The starting design was a 63-residue minibinder set against a DUF2691 family protein from Lachnospiraceae.

Target sequence: MKGAVIYRGEKYFTFLKKIFDSIENVQKNYNWLITGYECYPQNIKYVERLSKEWCWITGKELTKMIETENFQWIWGVFSAFPESVTKDDALKYELPKADGNEKIWKNPISIQHPLSVMEIIAWDSSMTILISKFDEIVEKLLKSNPLIEDLEEYNKN

Starting design: VKIEKRERSIAFPRDYILKKLSSGKSIEQIILNGKPNYAVNVKGVEEDDEYVKVYADIYIEVN

Predicted structure:
Amino acid sequence: MKGAVIYRGEKYFTFLKKIFDSIENVQKNYNWLITGYECYPQNIKYVERLSKEWCWITGKELTKMIETENFQWIWGVFSAFPESVTKDDALKYELPKADGNEKIWKNPISIQHPLSVMEIIAWDSSMTILISKFDEIVEKLLKSNPLIEDLEEYNKN
Amino acid sequence: VKIEKRERSIAFPRDYILKKLSSGKSIEQIILNGKPNYAVNVKGVEEDDEYVKVYADIYIEVN
């Protein structure tokens, strides 16, 4: 399990388009649960989609949403699931959160949802975190920009 | 009824925000965008060639 944090080298943070491009759009291969989120989309379809405490969305639909409108996430936890995991299975567990969650900044790093294989966190519009059971996904992100830091190294300080 | 105040800075992609402004919407209306429990007070705006950053107080009615 490996993690990365983006906290410098940009004017604005917590936009997903660049993250998705940097991981070669592998997010398309998963289903996603979005929780603990705050955002201000302008497309009415996305306002309606993002109006509950949680949003269940396919990776293809999530990718299309961000391609259509790359809006900033003030907060959000994006939990990836293999396609075999249903919405009902995912909703049986406590909804992941970022605000007030001290475990994000502690080693060993972990993914909050028991059935999830990858977690993206938008932290207070100022940092983006990616944690994955698949090290190669995190390595793609780290290689995309030398200012992106390993999360466990970041947490040591 | 309690009211929570949140200070926010929100970066909007410039093209998206300009389309909404040209249609006659205010920045407050853009942020509110169908959220009936919210009220917004815009404090300032900064822009560059890619983004419009809005500084606002957001008030949320809670039970």

The binder's first strand lay across a surface made mostly of target loops. Its Ile10 and Phe12 packed on target Tyr40, as did Ile31, Lys35 and Ile58 from elsewhere in the fold. Binder Ala11 and Tyr51 met target Tyr12 and Phe15, while both binder helices reached target Gln42. Salt bridges joined binder Arg6 and Arg8 to target Glu38, and binder Asp48 to target Lys11. All structures and binding effects described here were computed, not measured.

## Mutant 1: Ile10 to His

Binder Ile10, which packed on target Tyr40, became histidine. Predicted affinity was far lower, and the starting design remained the running best. No reliable pose emerged, so the new contacts were unknown. A polar ring may be a poor substitute for a branched hydrocarbon against this tyrosine.

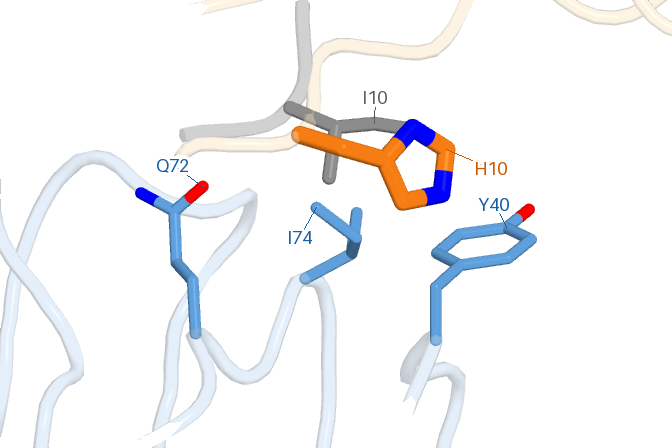
Ile10 to His, overlaid on the earlier pose near target Tyr40, Gln72 and Ile74, with the old side chain gray, the new one orange and target residues blue. Only one of the repeated predictions is pictured each time, with dashes for its possible hydrogen bonds; a bond that most other predictions lack is treated as absent in the text.

## Mutant 2: Tyr16 to Ala

In the binder's first helix, Tyr16 hydrogen-bonded to the backbone of target Thr68 and packed on target Glu69. Changing it to alanine gave a better predicted binder, which became the running best.

Ala16 made no steady contact. Elsewhere, binder Lys35 gained a hydrogen bond to the backbone of target Cys39, and binder Arg8 left target Ile74. The bulky tyrosine may have hindered seating by more than its contacts repaid.

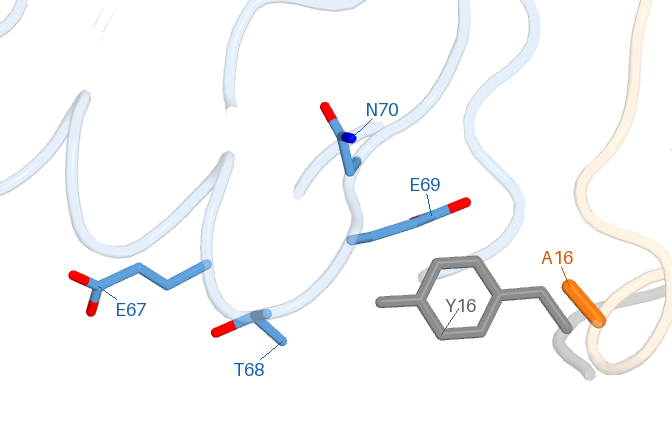
Tyr16 to Ala beside target Thr68 and Glu69.

## Mutant 3: Ile10 to Phe, Ala11 to Tyr

Two neighbors on the first strand became aromatic. Ile10 had rested on target Tyr40, while Ala11 touched target Tyr12 and Phe15 and made a backbone hydrogen bond to target Gln72. The pair was predicted to destabilize the complex greatly and was dropped.

Both rings found packing partners, but the backbone bond disappeared and binder Phe12 lost target Tyr40. The added bulk probably displaced the strand, though neither substitution could be blamed alone.

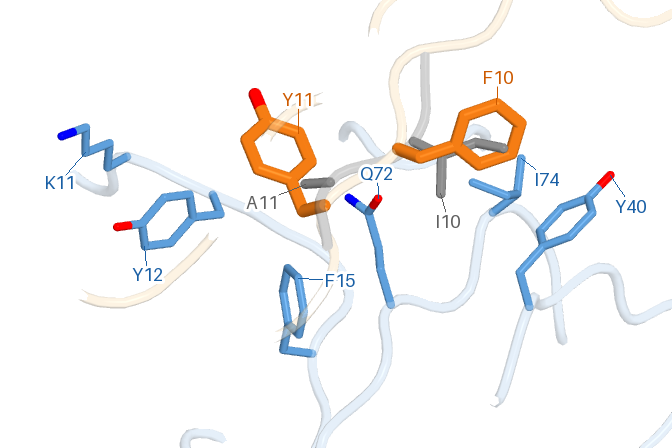
Ile10 to Phe and Ala11 to Tyr among target Tyr12, Phe15, Tyr40 and Gln72.

## Mutant 4: Ile10 to Val, Ile58 to Val

Both isoleucines, on the binder's first and third strands, packed on target Tyr40, and each was shortened by one carbon. The result was a poorer predicted binder and was not kept. Val10 still met Tyr40 and also touched target Ile74, but Val58 only grazed Tyr40. Looser packing around that ring was a likely cause.

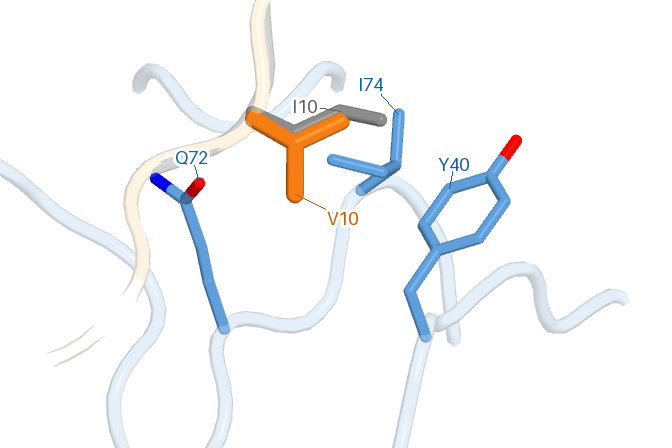
Ile10 to Val near target Tyr40, Gln72 and Ile74.

## Mutant 5: Ala11 to Val, Pro13 to Glu

Binder Ala11 sat against target Tyr12 and Phe15, and binder Pro13 also touched Phe15. With both replaced, predicted affinity was higher, and this mutant became the running best.

Val11 kept the aromatic contacts and the backbone bond to target Gln72, and added packing on that glutamine. Glu13 packed on and hydrogen-bonded to target Asn70. Binder Ile17 and Lys20 gained contacts with target Gln42, although the Lys35 hydrogen bond was lost. Snugger filling, the reach to Asn70, or both could explain the gain.

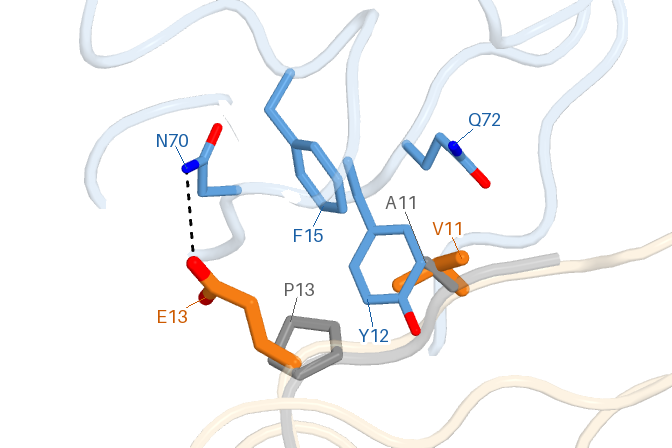
Ala11 to Val and Pro13 to Glu with target Tyr12, Phe15, Asn70 and Gln72.

## Mutant 6: Phe12 to Val

Binder Phe12 laid its ring against target Tyr40. Valine in its place made a much poorer predicted binder and was rejected. Val12 touched target Gln42 instead, while binder Ile17 lost that residue. Valine was presumably too short to replace the packing between the aromatic rings.

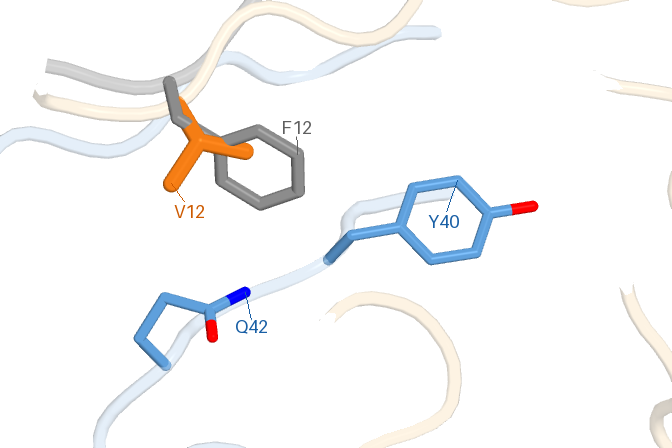
Phe12 to Val near target Tyr40 and Gln42.

## Mutant 7: Glu13 to Leu

Leucine replaced binder Glu13, which packed on and hydrogen-bonded to target Asn70. Predicted affinity was essentially unchanged, so glutamate stayed. Leu13 preserved the packing without the hydrogen bond, suggesting that contact with Asn70 mattered more than charge.

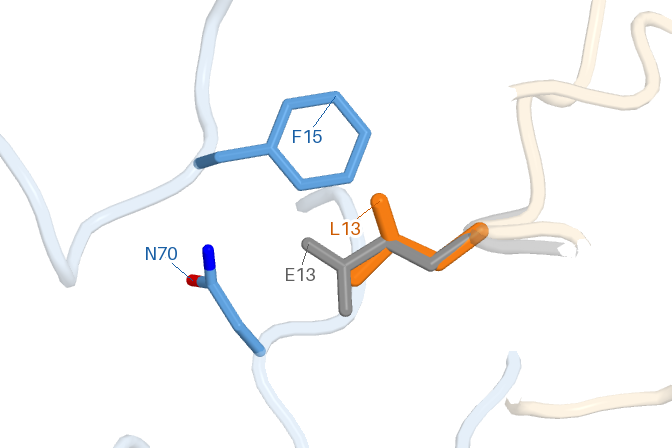
Glu13 to Leu beside target Phe15 and Asn70.

## Mutant 8: Ser9 to Ala

Ser9, on the binder's first strand, only brushed target Gln72 and Ile74. Alanine was predicted neither to stabilize nor to destabilize the complex appreciably, and was not adopted. It lay just as loosely against those residues and target Ser125, so the hydroxyl apparently contributed little.

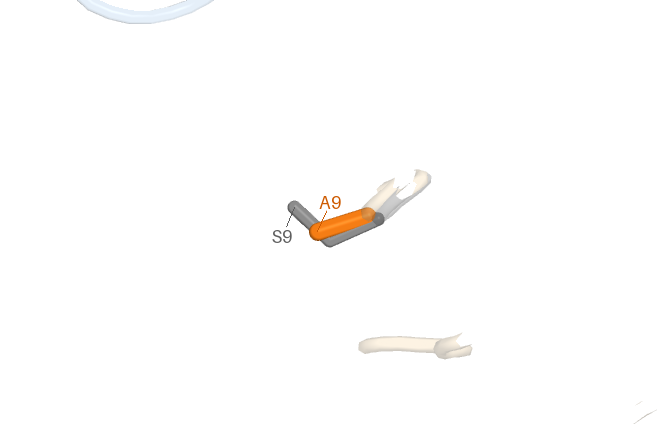
Ser9 to Ala, with no target residue close enough to be drawn.

## Mutant 9: Val11 to Met

Binder Val11, nestled against target Tyr12, Phe15 and Gln72, was lengthened to methionine. Predicted affinity fell sharply, and valine was retained.

Met11 kept the same partners and the backbone bond, so its own contacts did not explain the drop. Binder Lys53 lost target Tyr12, however, as it had in the mutant carrying Tyr11. Large side chains may crowd this site.

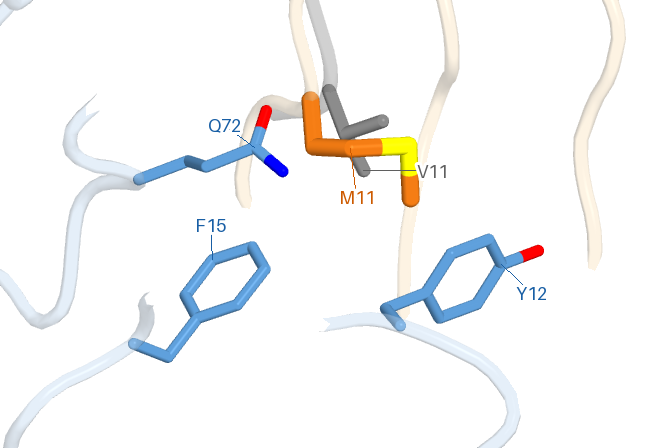
Val11 to Met against target Tyr12, Phe15 and Gln72.

## Mutant 10: Glu13 to Ser, Tyr51 to Trp

Binder Glu13 reached target Asn70, and Tyr51, on the third strand, covered target Tyr12 and Phe15. Replacing them together was predicted to destabilize the complex, and neither substitution was kept. Trp51 held both aromatic partners, whereas Ser13 made no lasting contact. Losing Asn70 was a plausible cause, but the larger ring could also have contributed.

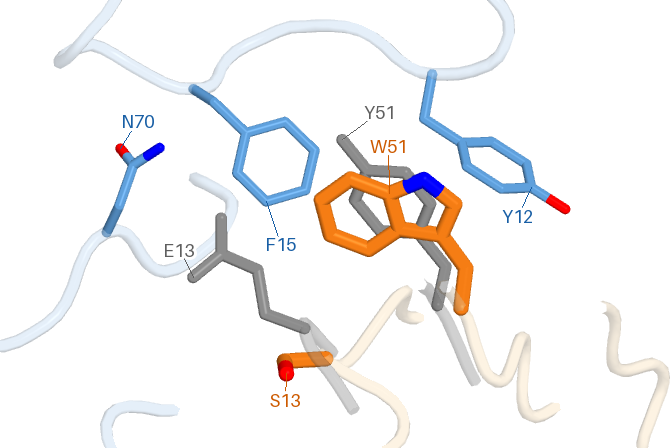
Glu13 to Ser and Tyr51 to Trp near target Tyr12, Phe15 and Asn70.

## Mutant 11: Ile10 to Tyr, Ala16 to Tyr

Tyrosine replaced both binder Ile10, on target Tyr40, and binder Ala16, which lay lightly against target Gln42 and Glu69. This was a far poorer predicted binder and was discarded. Its pose was too uncertain to interpret. Both substitutions may have hurt, since every mutant with a ring at position 10 had fared badly and removing Tyr16 had helped.

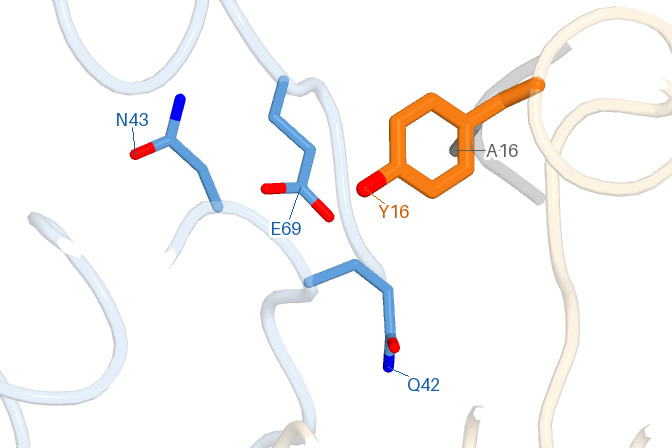
Ala16 to Tyr near target Gln42, Asn43 and Glu69.

## Mutant 12: Phe12 to Glu, Ala16 to Leu

Binder Phe12, a partner of target Tyr40, became acidic, and the barely engaged Ala16 grew to leucine. Predicted affinity was much lower, leaving the running best unchanged. No dependable pose was found. Trading aromatic packing for a charge was probably costly, though leucine's share could not be separated.

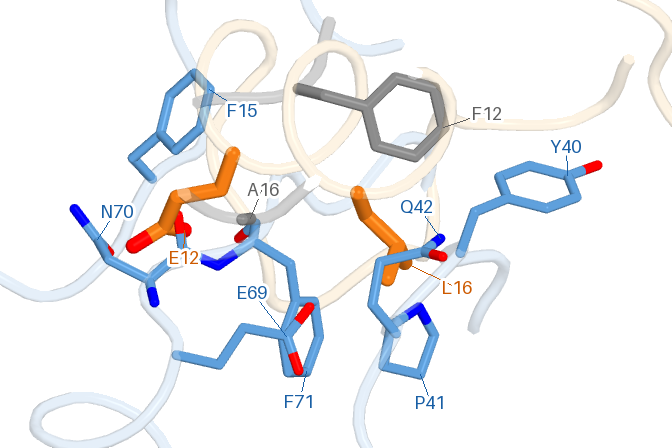
Phe12 to Glu and Ala16 to Leu, overlaid on the earlier pose near target Tyr40, Gln42 and Glu69.

## Mutant 13: Glu13 to Asp

Aspartate shortened binder Glu13, the contact to target Asn70, while preserving its charge. The substitution was predicted to destabilize the complex and was set aside. Asp13 had no steady partner, and binder Tyr51 lost target Phe15. Because leucine had been tolerated, reach again seemed more important than charge.

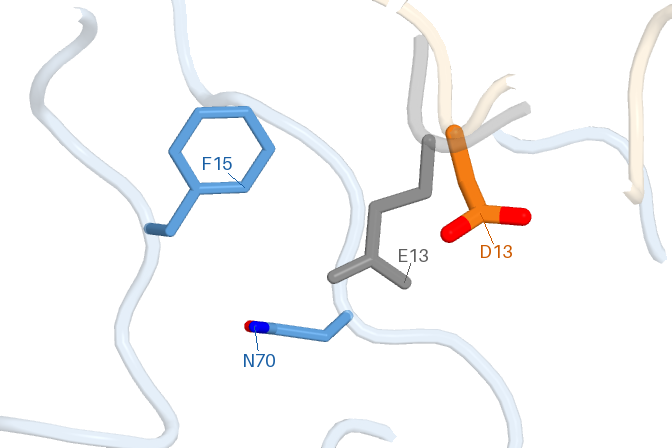
Glu13 to Asp beside target Phe15 and Asn70.

## Mutant 14: Lys20 to Arg, Lys35 to Val

Lys20, in the binder's first helix, hydrogen-bonded to target Gln42, including its backbone, while loop residue Lys35 skimmed target Tyr40. The double mutant had lower predicted affinity and was not carried forward. Arg20 scarcely reached Gln42, binder Ile17 lost it, and Val35 made no steady contact. A looser hold on Gln42 may have been responsible, although neither substitution was tested alone.

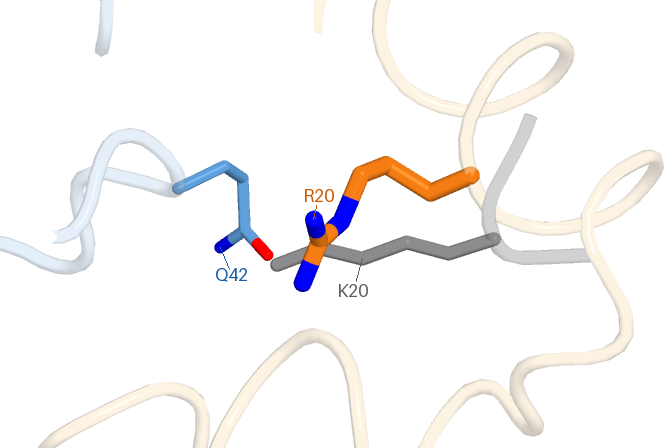
Lys20 to Arg next to target Gln42.

## Mutant 15: Arg8 to Tyr

On the first strand, binder Arg8 packed on target Glu38 and formed a salt bridge with it. Tyrosine gave about the same predicted affinity, so arginine remained. Tyr8 packed on Glu38 and target Ile74, perhaps offsetting the lost charge pairing.

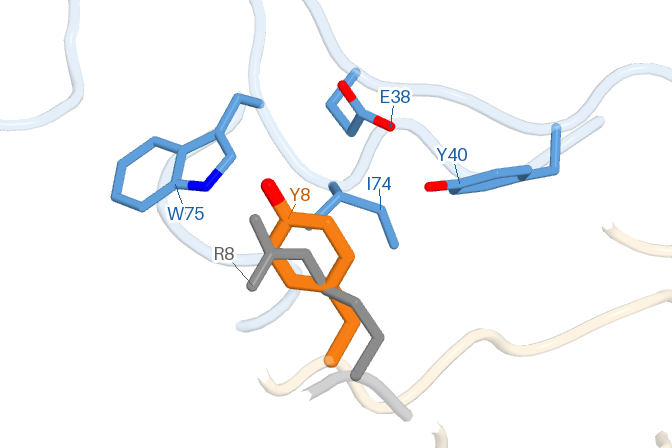
Arg8 to Tyr near target Glu38, Tyr40, Ile74 and Trp75.

## Mutant 16: Ile30 to Leu, Asp48 to Glu

Ile30, in the binder's second helix, bonded through its backbone to target Gln42, and loop residue Asp48 paired with target Lys11. The mutant was an equally good predicted binder and did not displace the running best. Both interactions survived, each with added packing, as might be expected of conservative substitutions.

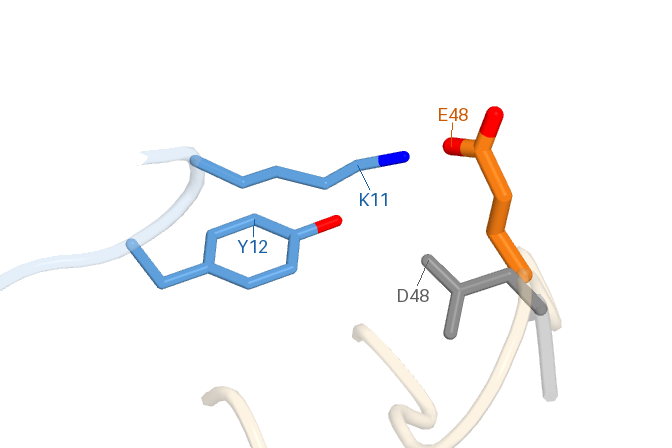
Asp48 to Glu near target Lys11 and Tyr12.

## Mutant 17: Asn33 to Leu

Asn33, in a binder loop, hydrogen-bonded to the backbone of target Pro41. Leucine there was predicted to stabilize the complex, and this mutant became the running best.

Leu33 packed on target Gln42 and on Val47 in a target helix, and binder Lys35 regained its bond to the backbone of target Cys39. Covering nonpolar surface probably outweighed a hydrogen bond that had to compete with water.

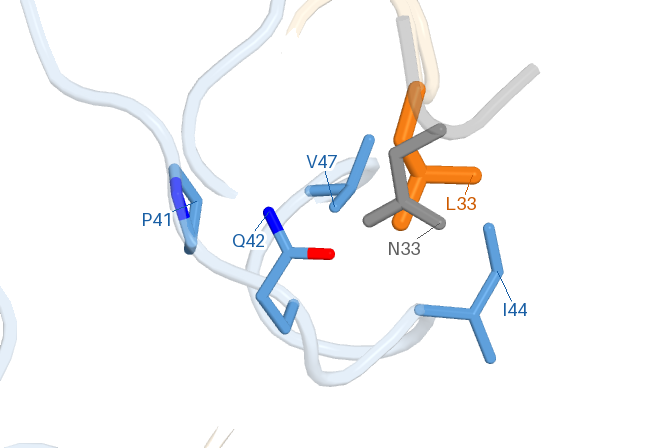
Asn33 to Leu among target Pro41, Gln42, Ile44 and Val47.

## The resulting design

The best design overall carried Ala11 to Val, Pro13 to Glu, Tyr16 to Ala and Asn33 to Leu. It was a far better predicted binder than the start, with a confidently modelled interface.

Final design: VKIEKRERSIVFERDAILKKLSSGKSIEQIILLGKPNYAVNVKGVEEDDEYVKVYADIYIEVN

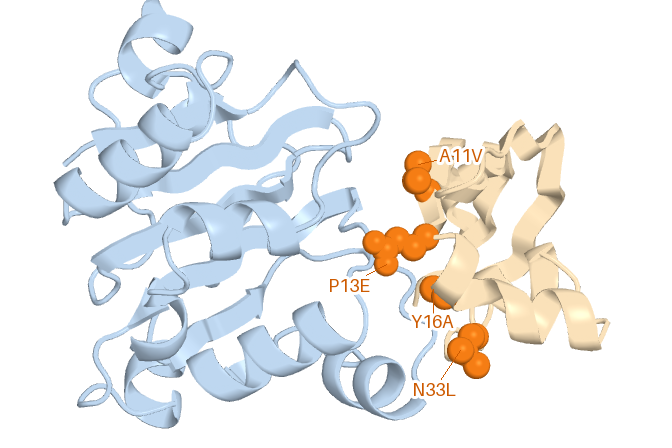
The final complex, with the target pale blue, the binder pale orange and side chains that differ from the start as orange spheres.

The predictions favored close nonpolar packing around target Tyr40, supplied by binder Ile10, Phe12, Ile31 and Ile58. Against target Tyr12 and Phe15, they favored a compact residue at binder position 11, with its backbone bonded to target Gln72. Position 13 did best with enough length to reach target Asn70, position 16 with a small side chain, and position 33 with a hydrophobic one facing target Val47. Binder Lys20 and the Ile30 backbone held target Gln42, while position 8 accepted either arginine or tyrosine.

The predictions argued against rings at position 10, large side chains at 11, loss of the aromatic ring at 12, short ones at 13, and trimming the isoleucines around target Tyr40 together.